# Mutating a nanobody against PTS lactose/cellobiose transporter subunit IIA

Target, the Lactobacillaceae subunit IIA: MEKSTKSQELISVSMQIIMHAGNAKNLASSAFEAAKTKNFKKAQEQIDSARSEITSAHNAQTNIIQSEAKGVVYDYSPLFAHAQDTLMTISSEMNNIERMIEVLKILFEKEENYNE

Starting nanobody: QLQLVETGGGLVKPGGSLRLSCVVSGFTYDDYYDAWVRQAPGKELEWVSSIYSKDGDTYYEDSVKGRFTISTDNAKNTLYLQMSSLKPEDTAVYYCARIVLEEPLQLYWGQGTQVTVSS

Co-folded model of the target and the binder:
């Protein structure tokens, strides 16, 4: 029971990380699709929302770190490790998507000037 | 591909009850968590509850403990959320999700069902 309680806390935090990171990935993907059709206002709104989701995911694991600093000992959790890996991978993907949106802005600006 | 479909949402008075269902179809690796997640208008996603496929252990967000019960019926490939003592704060779109413990980790979402708790 006592082991299960700490394990259950890690599972709960892991679920929060995974859900927030997953939603961030969906928002970033939708932002790129919007940018491909020149809807850069929608793309930026979706990127801002994705960043908020990433922040929420980071905050969830900060509570674990603060508990450890107060002397709470957690066992290794493969799900928590996977959750952390997922968060980092999606954060990197978001950075790349933002750069690709900027490239699309530059490309479409050149296209407009060429037709003049 | 794995499909998740939620049903059972609706309008209910405060203090009332609803049971949400999520039918899962398609092939999945047998080591996974099923989860309920909700999103109120203008707010971030909030994890509500999870159940582990291997041992049936359940997990609840503090604000729903004692009021909500997650369960499964493996014969019907269905995940349930029994909600009771509903409050206006429970108003949200409720999604089911499956977190499949493969490498890389696979996350599948349903399309959501609306729950409205209002007088």
């Amino acid at each position: 029971m006592e082991k299960s309680t700490k394990s259950q806390e890690l599972i709960s935090v892991s679920m929060q990380i995974i859900m927030h990171a997953g939603n961030a990935k969906n928002l970033a993907s939708s932002a790129f699709e919007a940018a491909k059709t020149k809807n850069f206002k929608k793309a930026q709104e979706q990127i801002d929302s994705a960043r908020s989701e990433i922040t929420s995911a980071h905050n969830a694991q900060t509570n674990i770190i603060q508990s450890e600093a107060k002397g709470v000992v957690y066992d290794y959790s493969p799900l928590f490790a996977h959750a952390q890996d997922t968060l980092m991978t999606i954060s990197s993907e978001m950075n790349n998507i933002e750069r690709m949106i900027e490239v699309l802005k530059i490309l479409f600006e050149k296209e407009e000037n060429y037709n003049e | 591909q794995l499909q998740l479909v939620e049903t059972g949402g609706g309008l209910v008075k405060p203090g009332g009850s609803l049971r949400l269902s999520c039918v899962v179809s398609g092939f999945t690796y047998d080591d996974y968590y099923d989860a309920w997640v909700r999103q109120a208008p203008g707010k971030e996603l909030e994890w509500v509850s999870s159940i582990y496929s291997k041992d049936g252990d359940t997990y609840y967000e503090d604000s729903v403990k004692g009021r909500f019960t997650i369960s499964t019926d493996n014969a019907k490939n269905t995940l349930y959320l029994q909600m009771s003592s509903l409050k206006p704060e429970d108003t949200a779109v409720y999604y089911c999700a499956r977190i499949v413990l493969e490498e890389p980790l696979q996350l599948y979402w349903g399309q959501g069902t609306q729950v409205t708790v209002s007088s």

The site was a largely helical surface around the target's hydrophobic Ile11, Met15, Ile18, Met19 and Leu79, bordered by polar residues such as Gln8 and His82. The nanobody covered it with all three CDR loops and part of its framework.

All structures and effects here are predictions, and none comes from measurement. Numbering is sequential along each chain, not an antibody scheme. Each trial mutated the template, the best nanobody so far, and the residues it contacted are the target's.

## Trial 1

Arginine went in place of both Tyr33 (CDR1), which lay against target Ile11, Met15 and Leu79, and Tyr59 (CDR2), which touched Gln8 and Ile11. Predicted affinity fell. No reliable binding mode emerged, perhaps because two charges suited this greasy patch poorly.

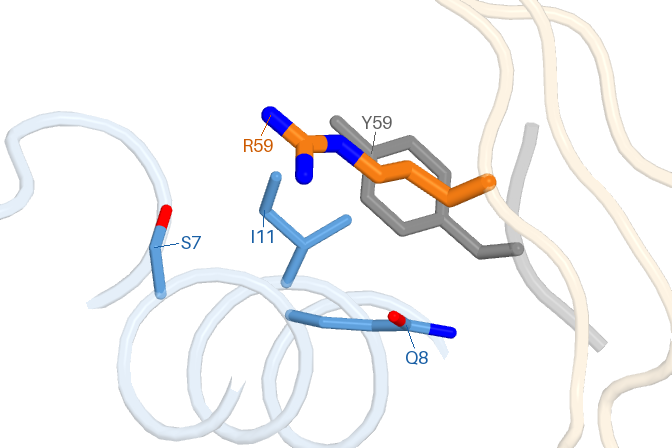
Arginine (new, orange) in place of Tyr59 (old, gray), with target Ser7, Gln8 and Ile11 in blue. The close-ups each come from a single predicted structure, whose polar contacts are dashed; the text goes by what most predictions agree on, which may be fewer bonds.

## Trial 2

The mutations were methionine in place of Tyr33, on that same patch, and tyrosine in place of Thr58 (CDR2), which lacked a stable contact. The variant was predicted to bind worse. Its placement was uncertain, hinting that hydrophobicity alone might not replace the ring.

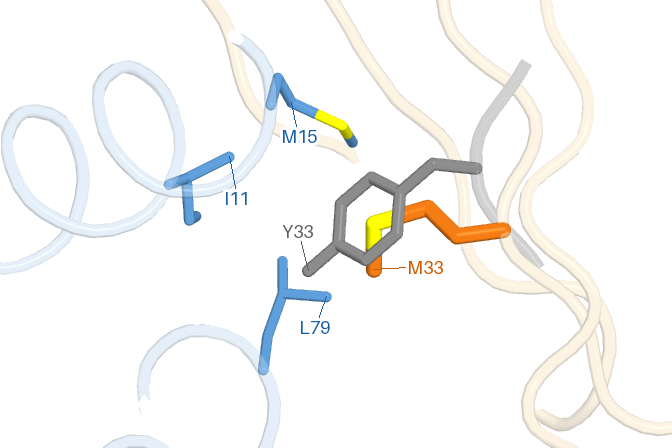
Methionine in place of Tyr33, near target Ile11, Met15 and Leu79.

## Trial 3

Valine in place of Tyr33 came with aspartate in place of Leu107 (CDR3), which rested on target Ile18 and Met19. The pair was expected to hurt. No convincing complex formed, plausibly because valine was too short and aspartate costly to bury.

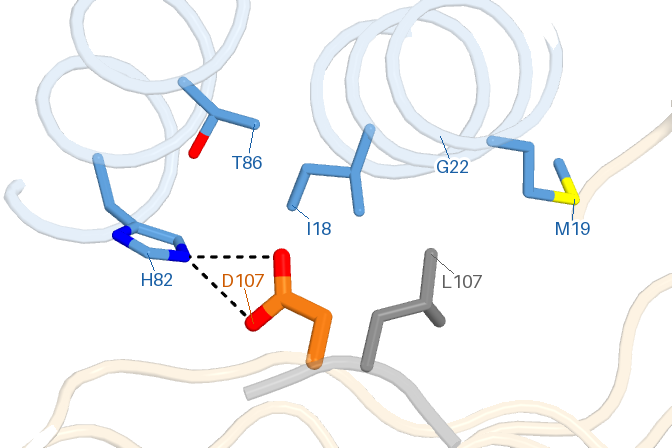
Aspartate in place of Leu107, near target Ile18 and Met19.

## Trial 4

Methionine went in place of Tyr59, on target Gln8 and Ile11, and of Ala97 (CDR3), on Met19, with isoleucine in place of Leu107, on Ile18 and Met19. Predicted affinity rose, making this the template. Both methionines retained those partners, while Ile107 kept only Ile18. Binder Leu45 gained Met19 as Ile99 lost it, and binder Asp57 formed a salt bridge with Lys3. Staying hydrophobic probably suited the site.

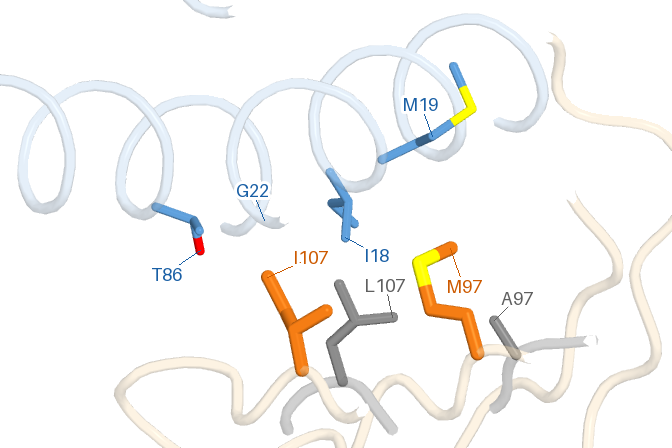
Isoleucine in place of Leu107 and methionine in place of Ala97, near target Ile18 and Met19.

## Trial 5

Two reversions, tyrosine in place of Met59 and alanine in place of Met97, accompanied threonine in place of Glu103 (CDR3), which hydrogen-bonded to target His82. The result was inferior by the score. Tyr59 touched Lys3 and Ile11, but Ala97 had no lasting partner and Thr103 only grazed His82. Those losses, plus the vanished salt bridge, may explain it.

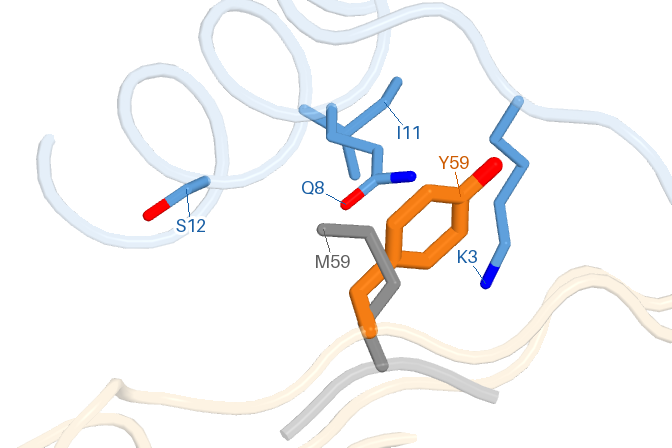
Tyrosine in place of Met59, near target Lys3, Gln8 and Ile11.

## Trial 6

Phenylalanine went in place of Tyr33, on target Met15 and Leu79, and arginine in place of Ser50 (CDR2), on Met15. Predicted affinity decreased. Phe33 scarcely reached Leu79, while Arg50 kept Met15 but approached the positive Lys3. Repulsion and looser packing may have outweighed binder Leu105's new contacts with Thr86.

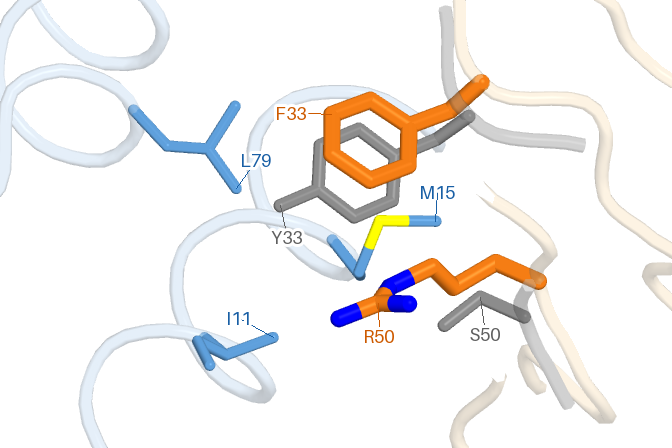
Arginine in place of Ser50 and phenylalanine in place of Tyr33, near target Met15 and Leu79.

## Trial 7

This trial put tyrosine in place of Met59, on target Gln8 and Ile11, and leucine in place of Ile107, on Ile18. It was predicted to bind better and became the template. Tyr59 met Lys3 and Ile11, Leu107 kept Ile18, and a hydrogen bond from binder Thr58's backbone to Lys3 replaced the salt bridge. Only Met97 now differed from the start, so the net gain traced to it, perhaps through better space filling.

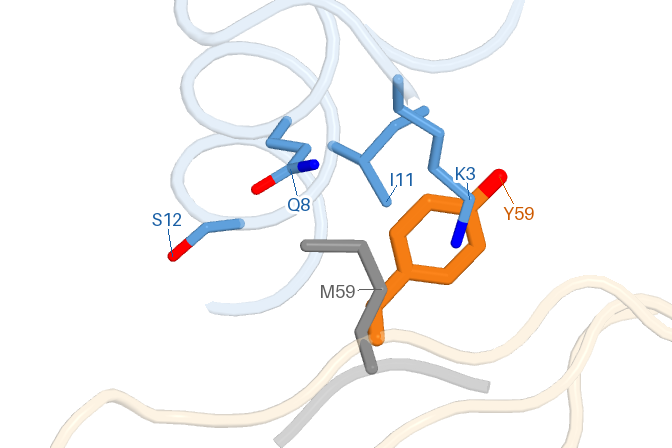
Tyrosine in place of Met59, beside target Lys3 and Ile11.

## Trial 8

Arginine went in place of Tyr33, on target Met15 and Leu79, and glutamine in place of Asp57 (CDR2), which brushed Lys3. Predicted affinity fell sharply. The complex could not be placed reliably; trading a packed ring for a charge was one likely cause.

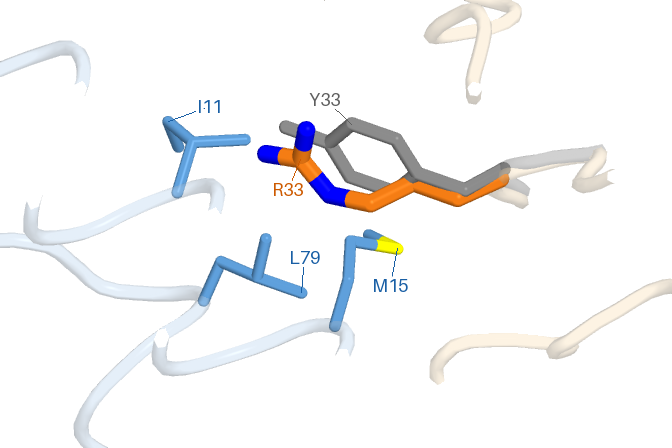
Arginine in place of Tyr33, overlaid on the template's pose near target Ile11, Met15 and Leu79.

## Trial 9

Leucine in place of Tyr33, on the same patch, joined glycine in place of Glu102 (CDR3), which had no consistent partner. The variant was predicted to bind far worse. It found no dependable orientation. Leucine may have fitted poorly, or glycine may have loosened the loop.

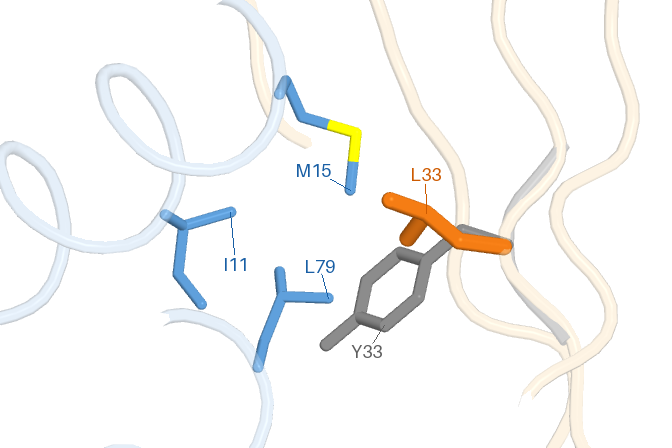
Leucine in place of Tyr33, overlaid on the template's pose near target Ile11, Met15 and Leu79.

## Trial 10

Valine went in place of Ser50, on target Met15, and threonine in place of Glu103, now without a stable contact. Predicted affinity increased, and both mutations entered the template. Val50 offered Met15 a nonpolar surface, while Thr103 hydrogen-bonded to His82 and Asp85. Binder Tyr33 shifted from Met15 to Ile11, and the binder's Tyr60 backbone bonded to Gln8. A neutral hydroxyl probably suited the acidic Asp85 better than glutamate, though neither mutation was tested alone.

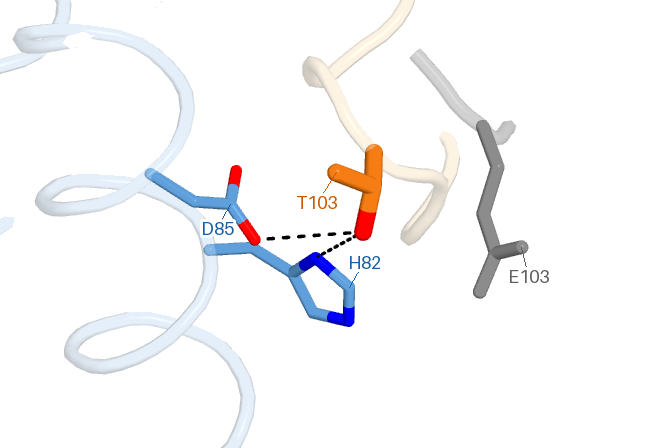
Threonine in place of Glu103, near target His82 and Asp85.

## Trial 11

CDR3 received asparagine in place of Leu101, serine in place of Glu102 and histidine in place of Thr103. Leu101 had covered target Pro78, Leu79 and His82, and both Glu102's backbone and Thr103 had bonded to His82. The combination was expected to hurt. His103 kept a bond to Asp85, but Asn101 and Ser102 made only glancing contact, suggesting a looser hold around His82.

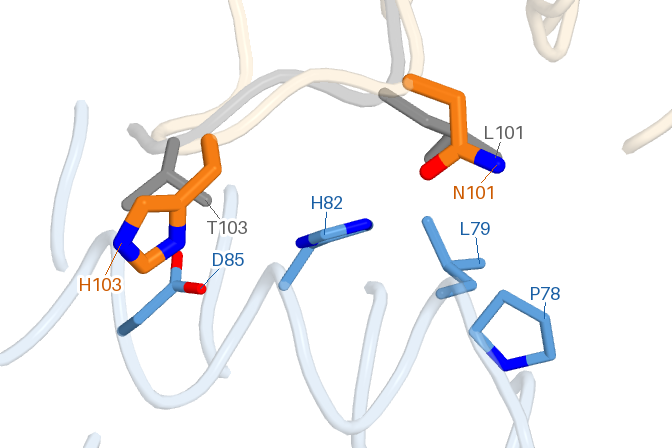
Asparagine in place of Leu101 and histidine in place of Thr103, near target Pro78, His82 and Asp85.

## Trial 12

Tryptophan went in place of Met97, by now just skimming target Met15, and phenylalanine in place of Ile99 (CDR3), on Met15 and Ile18. Predicted affinity fell. Trp97 reached Met19 and Phe99 added Leu79, but binder Leu101 lost Leu79 and Thr103 its bond to His82. The rings may have crowded their neighbors.

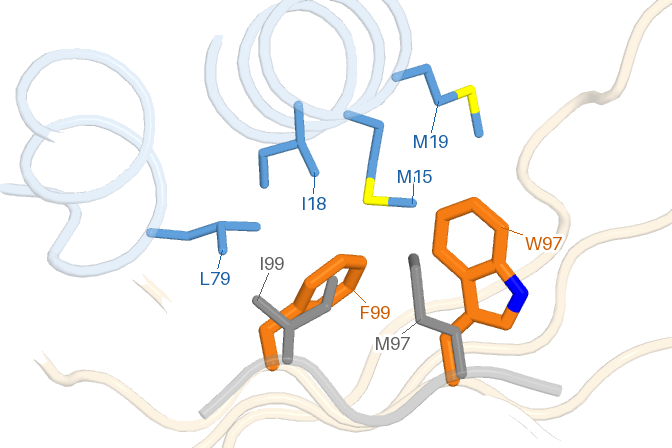
Phenylalanine in place of Ile99 and tryptophan in place of Met97, near target Met15, Met19 and Leu79.

## Trial 13

Alanine in place of the lightly engaged Met97 came with phenylalanine in place of Pro104 (CDR3), which sat on target Thr86 and Thr89. By the score, this was inferior. Ala97 had no steady partner, Phe104 merely brushed His82, and binder Glu102 and Thr103 lost their hydrogen bonds. Proline's rigidity may have shaped the loop.

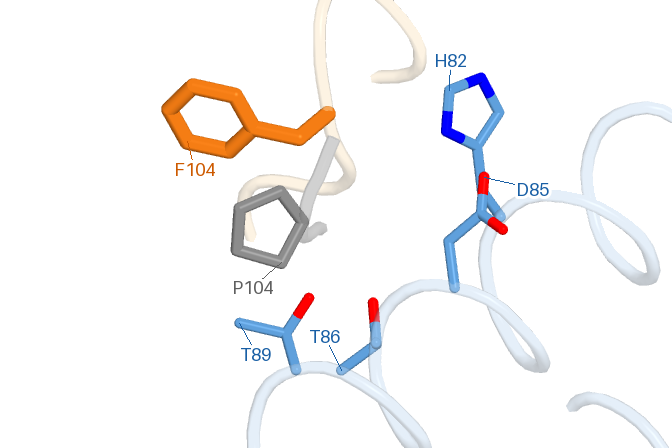
Phenylalanine in place of Pro104, near target His82, Thr86 and Thr89.

## Trial 14

Methionine went in place of Val50, on target Met15, and serine in place of both Leu101 and Thr103, which together covered Pro78, Leu79, His82 and Asp85. Predicted affinity decreased greatly. Met50 added Ile11 and Leu79, but both serines largely disengaged, which probably outweighed the extra packing.

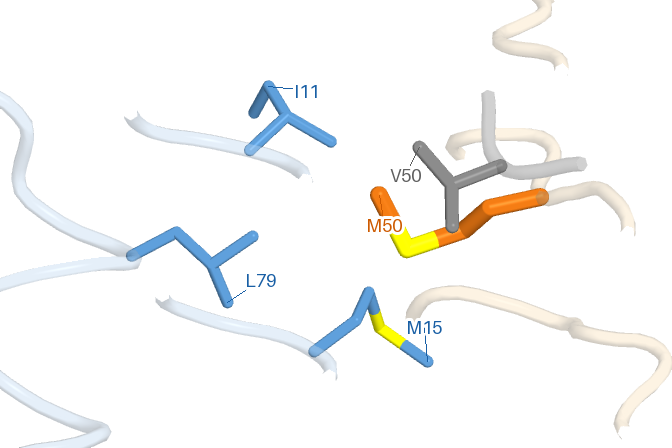
Methionine in place of Val50, near target Ile11, Met15 and Leu79.

## Trial 15

Leucine went in place of Tyr59, on target Lys3, Ser7 and Ile11, and of Pro104, on Thr86 and Thr89, with asparagine in place of the hydrogen-bonding Thr103. The variant was far inferior by the score. Leu59 touched Gln8 and Ile11, but Asn103 lost contact and Leu104 only grazed His82, suggesting a displaced loop.

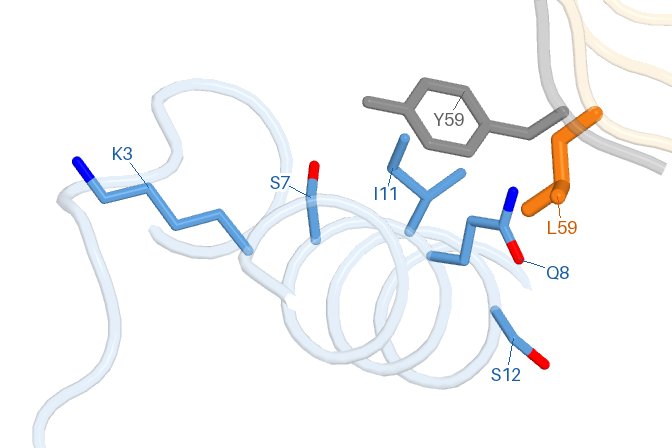
Leucine in place of Tyr59, near target Lys3, Gln8 and Ile11.

## Trial 16

Phenylalanine went in place of Tyr29 (CDR1), which lacked stable contacts, and of Pro104, on target Thr86 and Thr89, with glutamate in place of Thr103, on His82 and Asp85. These were expected to hurt badly. Neither phenylalanine engaged, and Glu103 hardly reached His82. Repulsion from Asp85 and lost rigidity were plausible causes.

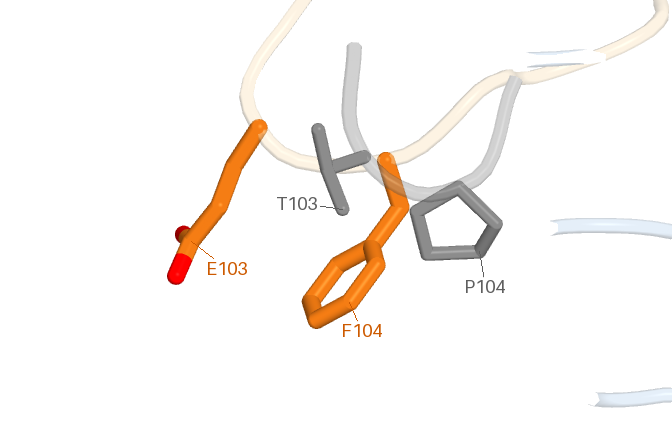
Glutamate in place of Thr103 and phenylalanine in place of Pro104, with the template overlaid on the new pose and no target residue close enough to draw.

## Trial 17

The mutations were histidine in place of Leu101 and serine in place of Glu102, both on target His82, and threonine in place of Leu105 (CDR3), on Ile18, His82 and Thr86. Predicted affinity fell. His101 kept only His82, Ser102 disengaged, and Thr105 skimmed Lys25, Thr89 and Ile90. Polar replacements apparently could not match the leucines' packing.

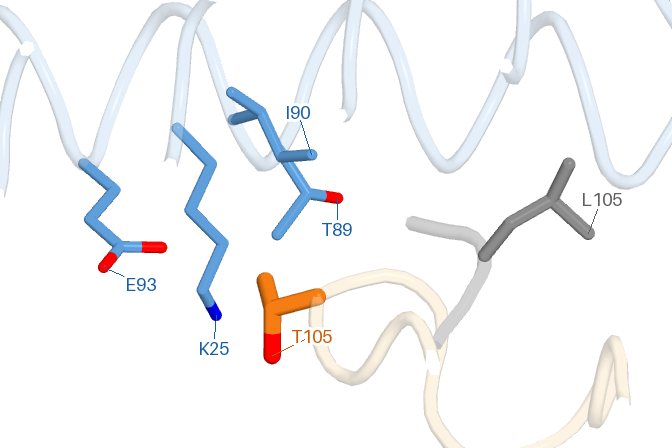
Threonine in place of Leu105, with the template overlaid on the new pose, near target Lys25, Thr89 and Ile90.

## Trial 18

Arginine went in place of Tyr33, on target Ile11 and Leu79, and of Glu102, backbone-bonded to His82, with phenylalanine in place of Leu101, on Pro78, Leu79 and His82. The design was predicted to bind worse. Phe101 preserved leucine's contacts, whereas Arg33 lost its partners and Arg102 barely reached His82, making the arginines the likelier cause.

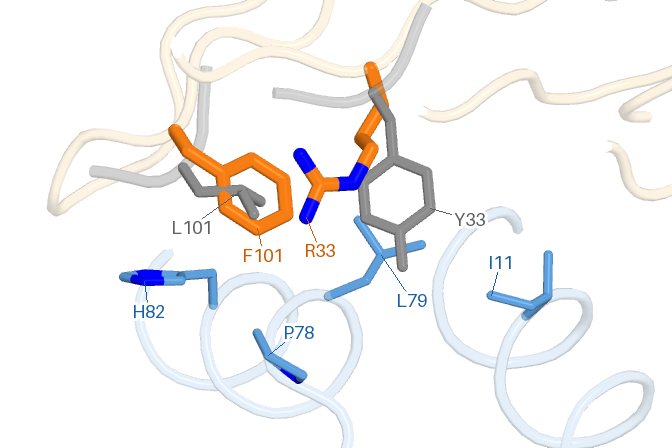
Phenylalanine in place of Leu101 and arginine in place of Tyr33, near target Ile11, Leu79 and His82.

## What this target wants from a binder

The best design came from trial 10: QLQLVETGGGLVKPGGSLRLSCVVSGFTYDDYYDAWVRQAPGKELEWVSVIYSKDGDTYYEDSVKGRFTISTDNAKNTLYLQMSSLKPEDTAVYYCMRIVLETPLQLYWGQGTQVTVSS

It carried valine in place of Ser50, methionine in place of Ala97 and threonine in place of Glu103. It was predicted to bind far better than the start, with moderate confidence in the modelled interface.

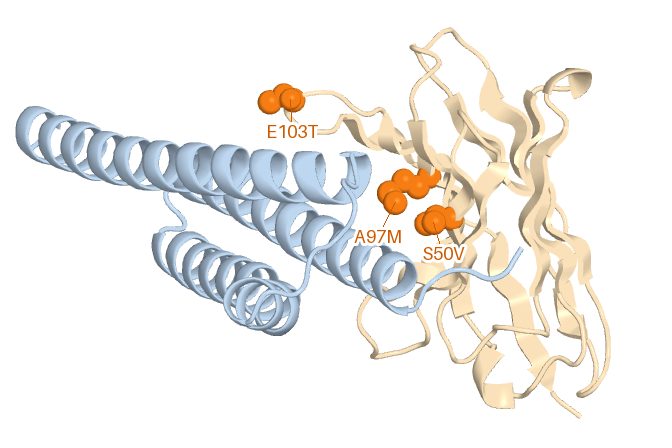
The final complex, with the target pale blue, the binder pale orange and the mutated side chains as orange spheres.

The predictions favored hydrophobic cover for target Ile11, Met15, Ile18 and Leu79, supplied by aromatic binder residues Tyr33, Trp47 and Tyr59 and aliphatic Val50, Ile99 and Leu107. Binder Met97 was preferred too, although its sparse final contacts did not explain why. Along the target helix from Pro78 to Thr89, they favored a CDR3 with leucines at 101 and 105, proline at 104, and threonine at 103 bonding to target His82 and Asp85.

They disfavored charges on the hydrophobic patch, arginine near target Lys3, paired bulky rings at binder positions 97 and 99, and polar replacements for the CDR3 leucines. Every variant lacking binder Tyr33 or Pro104 also fared worse, though each carried other mutations, so these preferences remain inferences.